# Antibody recognition of a RidA family protein

The target is a RidA family protein from Pseudomonadota: MTLQKKLHRSGPYADLFSQGVQVDNTLYLAGQVGMDDSGSIPDDLLSQMTLAYQNVASVLAEFGAGMDNIVDETWFVTDVNDCMAQVEALFTQRHMIYGKAPEVSQTLVQIGALVDPALKIEIKCIAVLG

The starting antibody Fv, numbered sequentially along each chain: VH: EVKLHQSGAELVNPGASVKISCKAPGYKSTRLRLEWVKQRPGHGLEWIGEIQLKDGNANYNEKFKDKATFTADTSSNTAYMQLSSLTSDDSAVYYCAKDKFQYWGQGTTVTVSS VL: DIELTQSPSSMYASLGERVTITCKASQDIFVLLNWFQQKPGKSPKTLIYHVIQLMDGVPSRFSGSGSGQDYSLIISSLEFEDMGIYYCLQTSKKPLTFGGGTKLELK

Backbone model:
Amino acid sequence: MTLQKKLHRSGPYADLFSQGVQVDNTLYLAGQVGMDDSGSIPDDLLSQMTLAYQNVASVLAEFGAGMDNIVDETWFVTDVNDCMAQVEALFTQRHMIYGKAPEVSQTLVQIGALVDPALKIEIKCIAVLG
Amino acid sequence: EVKLHQSGAELVNPGASVKISCKAPGYKSTRLRLEWVKQRPGHGLEWIGEIQLKDGNANYNEKFKDKATFTADTSSNTAYMQLSSLTSDDSAVYYCAKDKFQYWGQGTTVTVSS
Amino acid sequence: DIELTQSPSSMYASLGERVTITCKASQDIFVLLNWFQQKPGKSPKTLIYHVIQLMDGVPSRFSGSGSGQDYSLIISSLEFEDMGIYYCLQTSKKPLTFGGGTKLELK
Repeated sequence: MTLQKKLHRSGPYADLFSQGVQVDNTLYLAGQVGMDDSGSIPDDLLSQMTLAYQNVASVLAEFGAGMDNIVDETWFVTDVNDCMAQVEALFTQRHMIYGKAPEVSQTLVQIGALVDPALKIEIKCIAVLG
Repeated sequence: EVKLHQSGAELVNPGASVKISCKAPGYKSTRLRLEWVKQRPGHGLEWIGEIQLKDGNANYNEKFKDKATFTADTSSNTAYMQLSSLTSDDSAVYYCAKDKFQYWGQGTTVTVSS
Repeated sequence: DIELTQSPSSMYASLGERVTITCKASQDIFVLLNWFQQKPGKSPKTLIYHVIQLMDGVPSRFSGSGSGQDYSLIISSLEFEDMGIYYCLQTSKKPLTFGGGTKLELK
């Protein structure tokens, strides 16, 4: 039996990998960073987190999905101490982004680097269509 | 504190062109992106577009793509906006801003003589 | 284009009063909304970016809330220096668009 994949490619890396892959009702999303569609990266973590979620939502929309479909997320941060120092503001904004208390599992870890030194966070999500 | 400094007021004839500058002295980021805004009394604020200084990549509001041209000088952290074929509708205060409008320039008044 | 509708277009308020100004977007702008103040003859001054983040030097009596399409700027206790025009701005989708403004005057 051949695995059936529905692919979505967009943005500056569309030639390198799929930003979204659907298998049955499960969506596997490429990690998203705090970069807008103009290539601008804000200096602060809160703005980068917000843009990363906007980019996740944009890919979800291509599959007819929204933030409610996310079941798992991972935060890759470059400085976990900086992140925890502002965690209340970050999670308040995250609650507003989801529109409710998020029904997702989450991992938050520090990594050595992201692909651009200006990046402070990357968010990777798995979603399920309902 | 990052301060944006714009060029001075301009009085120009209809049909002419004008070039406005916006400088961000002391800014060290290679990803500096500047926004341009038009404000006329009684007409609110309009986004003209934006430019990344490092590579000159620009995005224009469709309403302004035949009116405004952006250029940049990376060595001086200066962006330029040229307005062409000026009419009385182009008389306004023009602002530059950075970091998605977190910081604003002081404005440049352009007056197109009648 | 995303339309931002501010309410009210103008208002009078007393010193010490709690003031709420609203901004409604024509579609979801994903908390990518800024608030700025402009006084007569002056350049704009951003108060809040991305709904909740206060710019340095902005008094703590200013706060923001909202998500999706509905956003508010709140001044918890009005001061004389808060008179001016308040605008919202969305940065979610190009072209970037501004609210029509709310003029705040002393009662």

All structures and binding outcomes here are computer predictions, not measurements.

## The target's helices and Ser38

The first trial makes the light-chain replacement L32Y, where leucine rests against target Thr50, Leu51 and Gln54. The predicted interface is about as strong as that of the parent sequence, the best design so far, so leucine stays. Tyrosine gains a hydrogen bond to Gln54 but loses Leu51, and light-chain Ser92 loses a bond to Gln54. These changes may cancel.

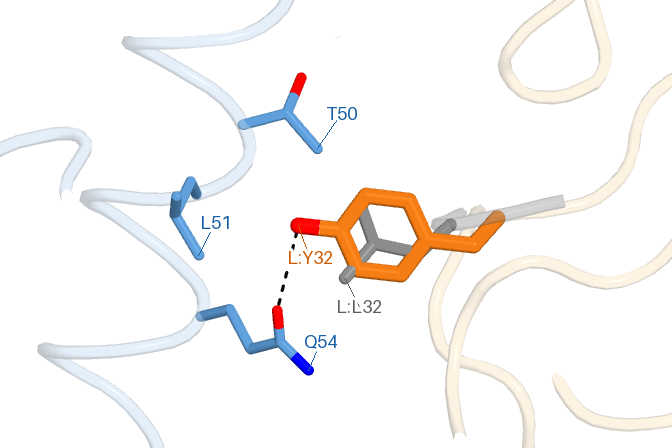
Light-chain L32Y beside target Thr50, Leu51 and Gln54, with the old side chain gray, the new one orange and target residues blue. Dashes in these pictures mark polar contacts in a single prediction; some don't hold up in repeat predictions, and the text doesn't count them.

Next come heavy-chain Y27F and E50R. Tyr27 grazes target Asp43, and Glu50 hydrogen-bonds to target Ser38. The pair probably impairs binding severely and is dropped. The complex cannot be modelled reliably, leaving the cause unknown.

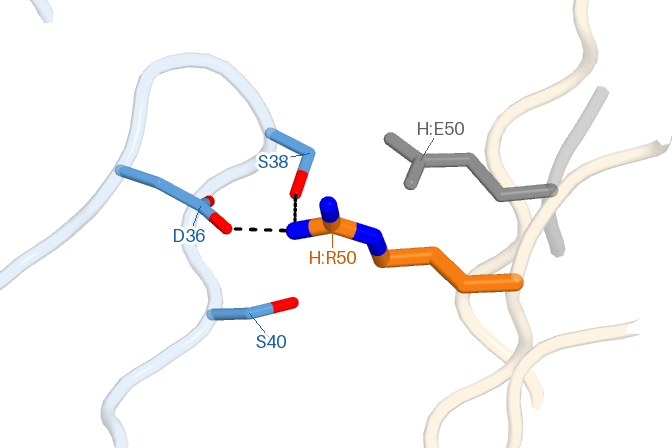
Heavy-chain E50R near target Asp36, Ser38 and Ser40.

Light-chain Y49G removes a framework ring that only brushes target Asp44 and Ser47. It leaves the binder about as sticky as before in the prediction, and is not adopted. Glycine makes no lasting contact, suggesting that the ring contributes little.

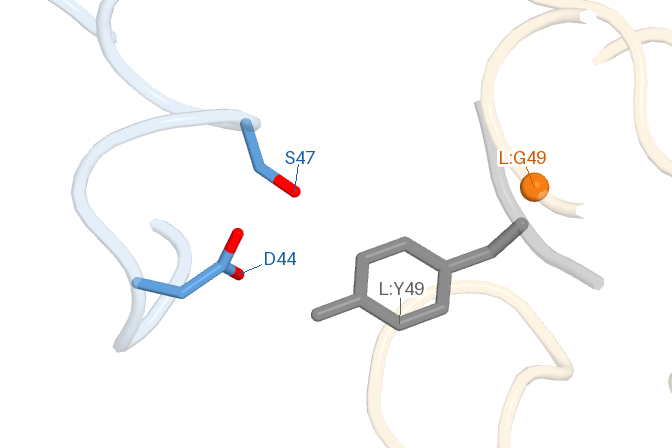
Light-chain Y49G near target Asp44 and Ser47.

Light-chain I52T and S92Y alter an isoleucine lying against target Met96 and a serine hydrogen-bonded to target Gln54. What they produce is far weaker predicted binding, and both are discarded. No dependable arrangement emerges, so lost hydrophobic contact and crowding by tyrosine are only possibilities.

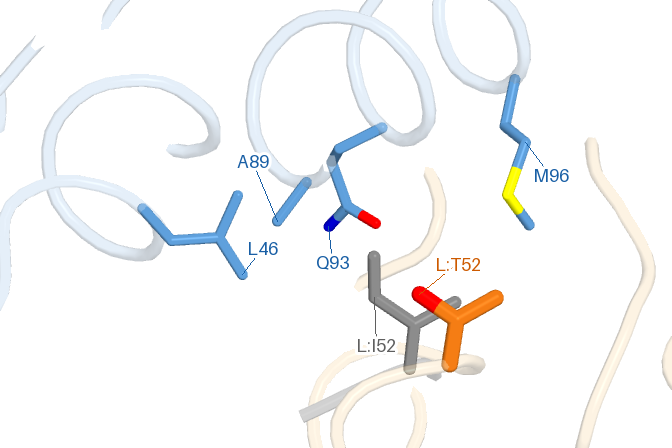
Light-chain I52T near target Leu46, Ala89, Gln93 and Met96.

## Heavy-chain and light-chain CDR1

Heavy-chain R33Y replaces an arginine that leans on target Ser38. This binder is expected to stick better than the parent sequence and takes its place. Tyrosine hydrogen-bonds to the Ser38 backbone and contacts Ser40, while heavy-chain Arg31 gains a backbone bond with target Ile41. A closer fit to this loop is the likely benefit.

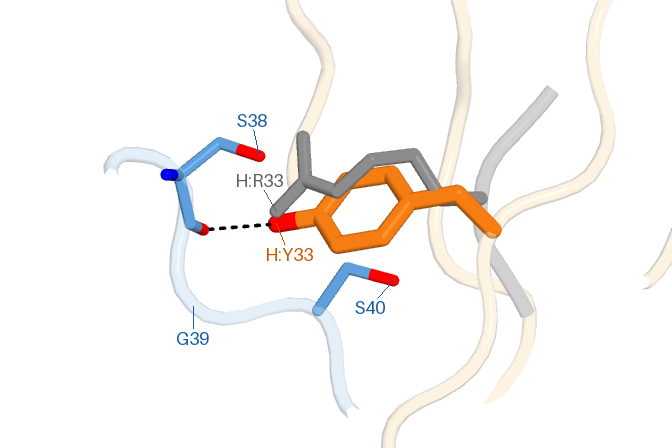
Heavy-chain R33Y beside target Ser38, Gly39 and Ser40.

Heavy-chain Y33K exchanges that tyrosine, while light-chain L32W revisits the leucine on target Thr50, Leu51 and Gln54. Under these replacements the modelled interface becomes stronger, and both are kept. Lys33 retains the Ser40 contact and forms a salt bridge with target Asp36, which heavy-chain Lys100 relinquishes. Trp32 bonds to Gln54 as tyrosine did, yet also keeps Leu51. Either replacement could account for the gain.

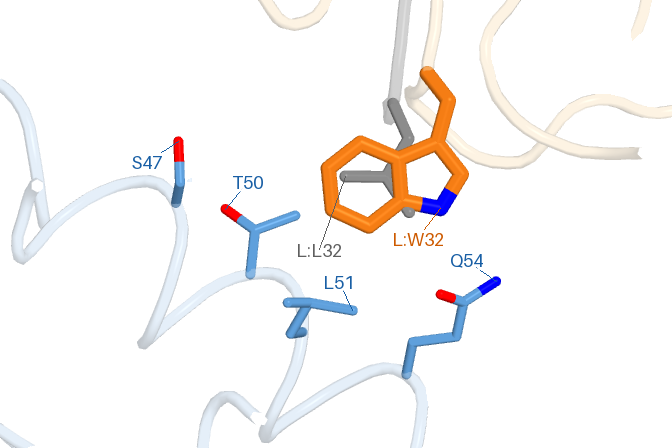
Light-chain L32W beside target Ser47, Thr50, Leu51 and Gln54.

The next trial combines heavy-chain Q52V and light-chain F30G. Gln52 skims target Ser38, Gly39 and Ser40; Phe30 sits on target Gln54 and Ile97. The pair probably impairs binding greatly and is rejected. Valine contacts Ser38, but glycine holds nothing. Uncovering Ile97 is a plausible cost, though valine may share responsibility.

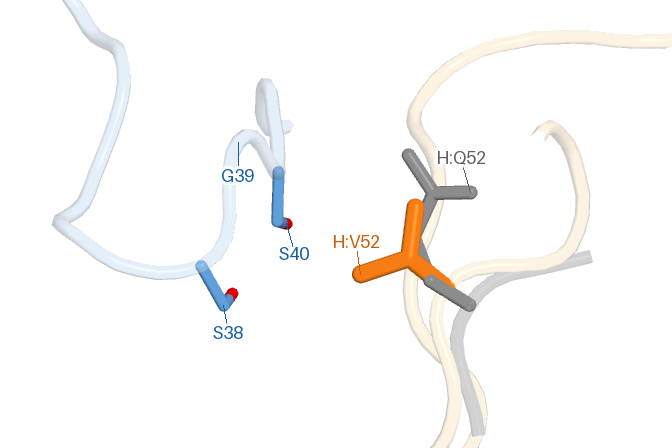
Heavy-chain Q52V beside target Ser38, Gly39 and Ser40.

Light-chain F30Y adds a hydroxyl to the same ring, and light-chain K94R replaces a lysine now in marginal contact with target Asp37. They render the binder much less sticky in the model, and neither is kept. Arginine forms a salt bridge with Asp37, while tyrosine keeps Ile97 but loses Gln54. The hydroxyl may fit poorly, although these contacts hardly explain so large a decline.

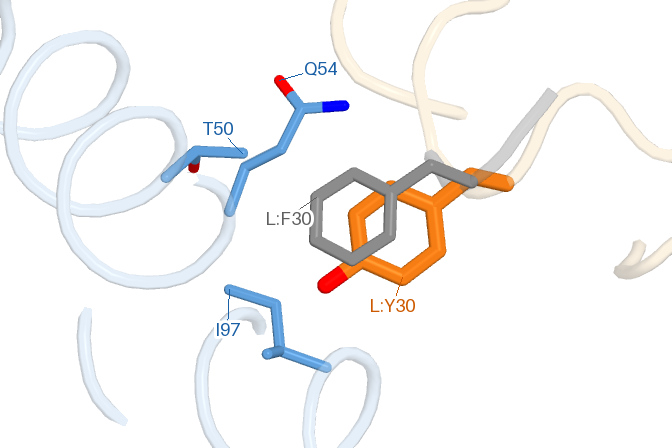
Light-chain F30Y near target Thr50, Gln54 and Ile97.

Heavy-chain S29N changes a serine at the fringe of target Ala118, and light-chain F30W again replaces the ring on Gln54 and Ile97. The result is tighter predicted binding, and both enter the parent sequence. Asn29 contacts Ala118 and hydrogen-bonds to the target's Ile41 backbone. Trp30 spans Thr50, Gln54 and Ile97, coverage that neither glycine nor tyrosine achieves. Both changes plausibly help, but neither is tested alone.

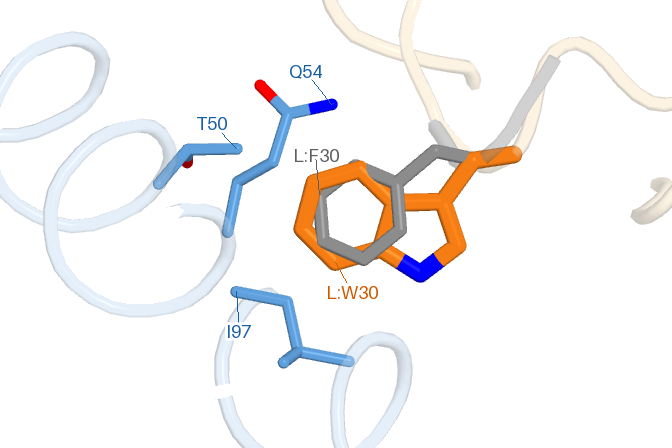
Light-chain F30W beside target Thr50, Gln54 and Ile97.

## The target's aspartates and the surface around Ser47

Heavy-chain R31Y and Q102K follow. Arg31 forms a salt bridge with target Asp116 and bonds to the backbone at Gly39 and Ile41; Gln102 hydrogen-bonds to target Asp44 and Ser47. This binder is predicted to stick far worse than the parent sequence, which stands. Tyrosine makes broad contact, including a hydrogen bond to Asp116, and lysine pairs with Asp44 while keeping Ser47. Perhaps these gains cannot make up for arginine's salt bridge and Gly39 bond.

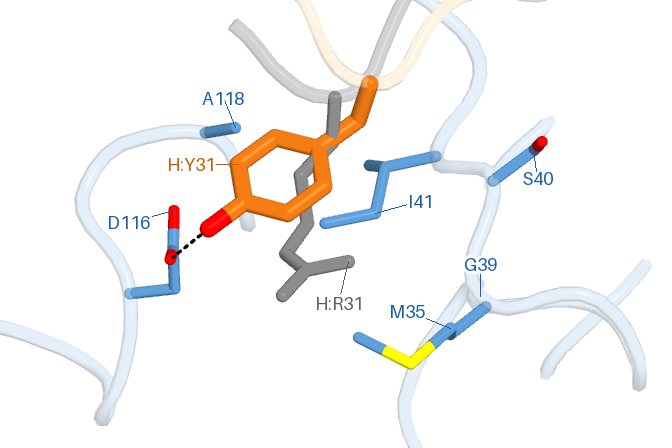
Heavy-chain R31Y among target Met35, Gly39, Ser40, Ile41, Asp116 and Ala118.

Light-chain H50Q and I52S come next. His50 touches target Leu46 and hydrogen-bonds to Ser47 and, through its own backbone, Gln93; Ile52 covers target Thr92, Gln93 and Met96. With this pair the computed interface becomes weaker, so it is set aside. Glutamine bonds to Ser47, Thr50 and Gln93 but leaves Leu46, and serine scarcely reaches the target. Lost nonpolar contact may be the cause, consistent with the earlier trial containing I52T.

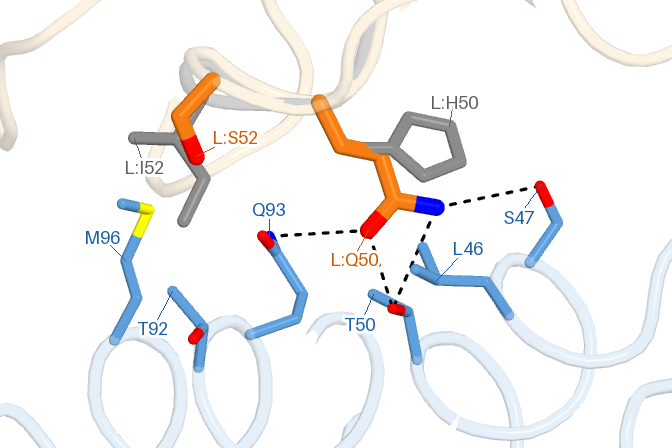
Light-chain H50Q and I52S near target Leu46, Ser47, Thr50, Thr92, Gln93 and Met96.

Heavy-chain R31T and Q102N shorten the side chains that reach target Asp116 and target Asp44 and Ser47, respectively. They probably impair binding sharply and are not retained. Threonine holds Ser40 and Ile41 but misses Asp116, and asparagine finds no stable partner. As with R31Y, the lost salt bridge is a suspect, though both trials also replace Gln102.

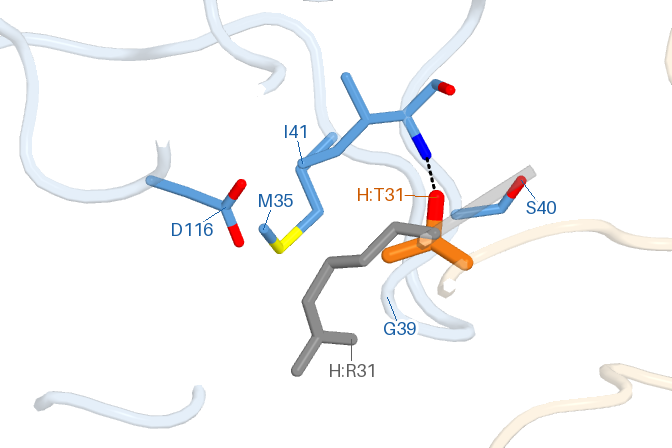
Heavy-chain R31T among target Met35, Gly39, Ser40, Ile41 and Asp116.

Heavy-chain D99N neutralizes an aspartate that bonds to the target's Asp43 backbone while lying near the like charges of Asp43 and Asp44. Light-chain H50F replaces the histidine bonded to target Ser47 and Gln93. Together they make the binder less sticky in the prediction and are left out. Asparagine keeps the backbone bond and adds one to Asp44, which heavy-chain Gln102 releases. Phenylalanine makes close contact but no hydrogen bonds, a loss that may outweigh the relief of repulsion.

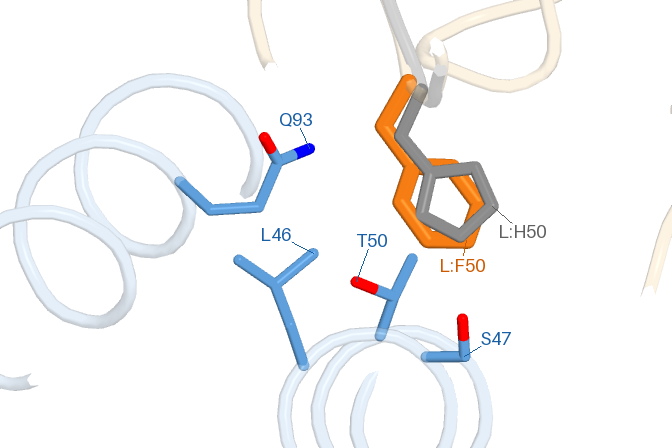
Heavy-chain partner aside, light-chain H50F is shown beside target Leu46, Ser47, Thr50 and Gln93.

Heavy-chain Y27I and K100D replace a tyrosine now resting on target Asp43 and a lysine just reaching target Leu51. What they produce is weaker predicted binding, so the parent sequence remains. Isoleucine nearly loses Asp43, and aspartate makes no persistent contact. Reduced packing or added negative charge facing an acidic surface could be responsible.

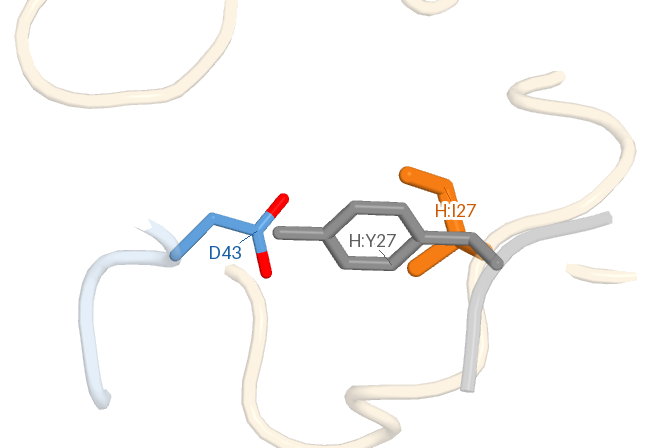
Heavy-chain Y27I near target Asp43.

## What the target wants

The best design carries heavy-chain S29N and R33K (by way of tyrosine) with light-chain F30W and L32W. It is predicted to bind far better than the starting antibody, with a confidently modelled interface.

Its sequence is: VH: EVKLHQSGAELVNPGASVKISCKAPGYKNTRLKLEWVKQRPGHGLEWIGEIQLKDGNANYNEKFKDKATFTADTSSNTAYMQLSSLTSDDSAVYYCAKDKFQYWGQGTTVTVSS VL: DIELTQSPSSMYASLGERVTITCKASQDIWVWLNWFQQKPGKSPKTLIYHVIQLMDGVPSRFSGSGSGQDYSLIISSLEFEDMGIYYCLQTSKKPLTFGGGTKLELK

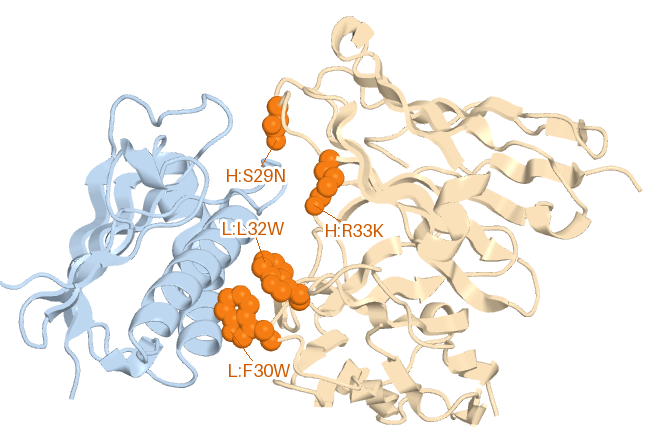
The final complex, with the target pale blue, the binder pale orange and side chains that differ from the start as orange spheres.

On the target's helices, the predictions favor broad rings and nonpolar cover: light-chain Trp30 and Trp32 over Thr50, Leu51, Gln54 and Ile97, and light-chain Val31, Val51 and Ile52 against Met96. Light-chain His50 suits the mixed surface of Leu46 and Ser47 by combining packing with hydrogen bonding.

On the target's loops, they favor well-placed positive charges, heavy-chain Arg31 for Asp116 and Lys33 for Asp36. Heavy-chain Asn29 and Gln52 supply bonds to the loop backbone, Tyr27 covers Asp43, and Gln102 reaches Asp44 and Ser47.

The predictions discourage glycine or tyrosine at light-chain 30, small polar residues at light-chain 52, and giving up light-chain His50 or heavy-chain Arg31 and Gln102, although all these lessons come from paired replacements. A new salt bridge alone does not ensure better predicted binding when established contacts are lost.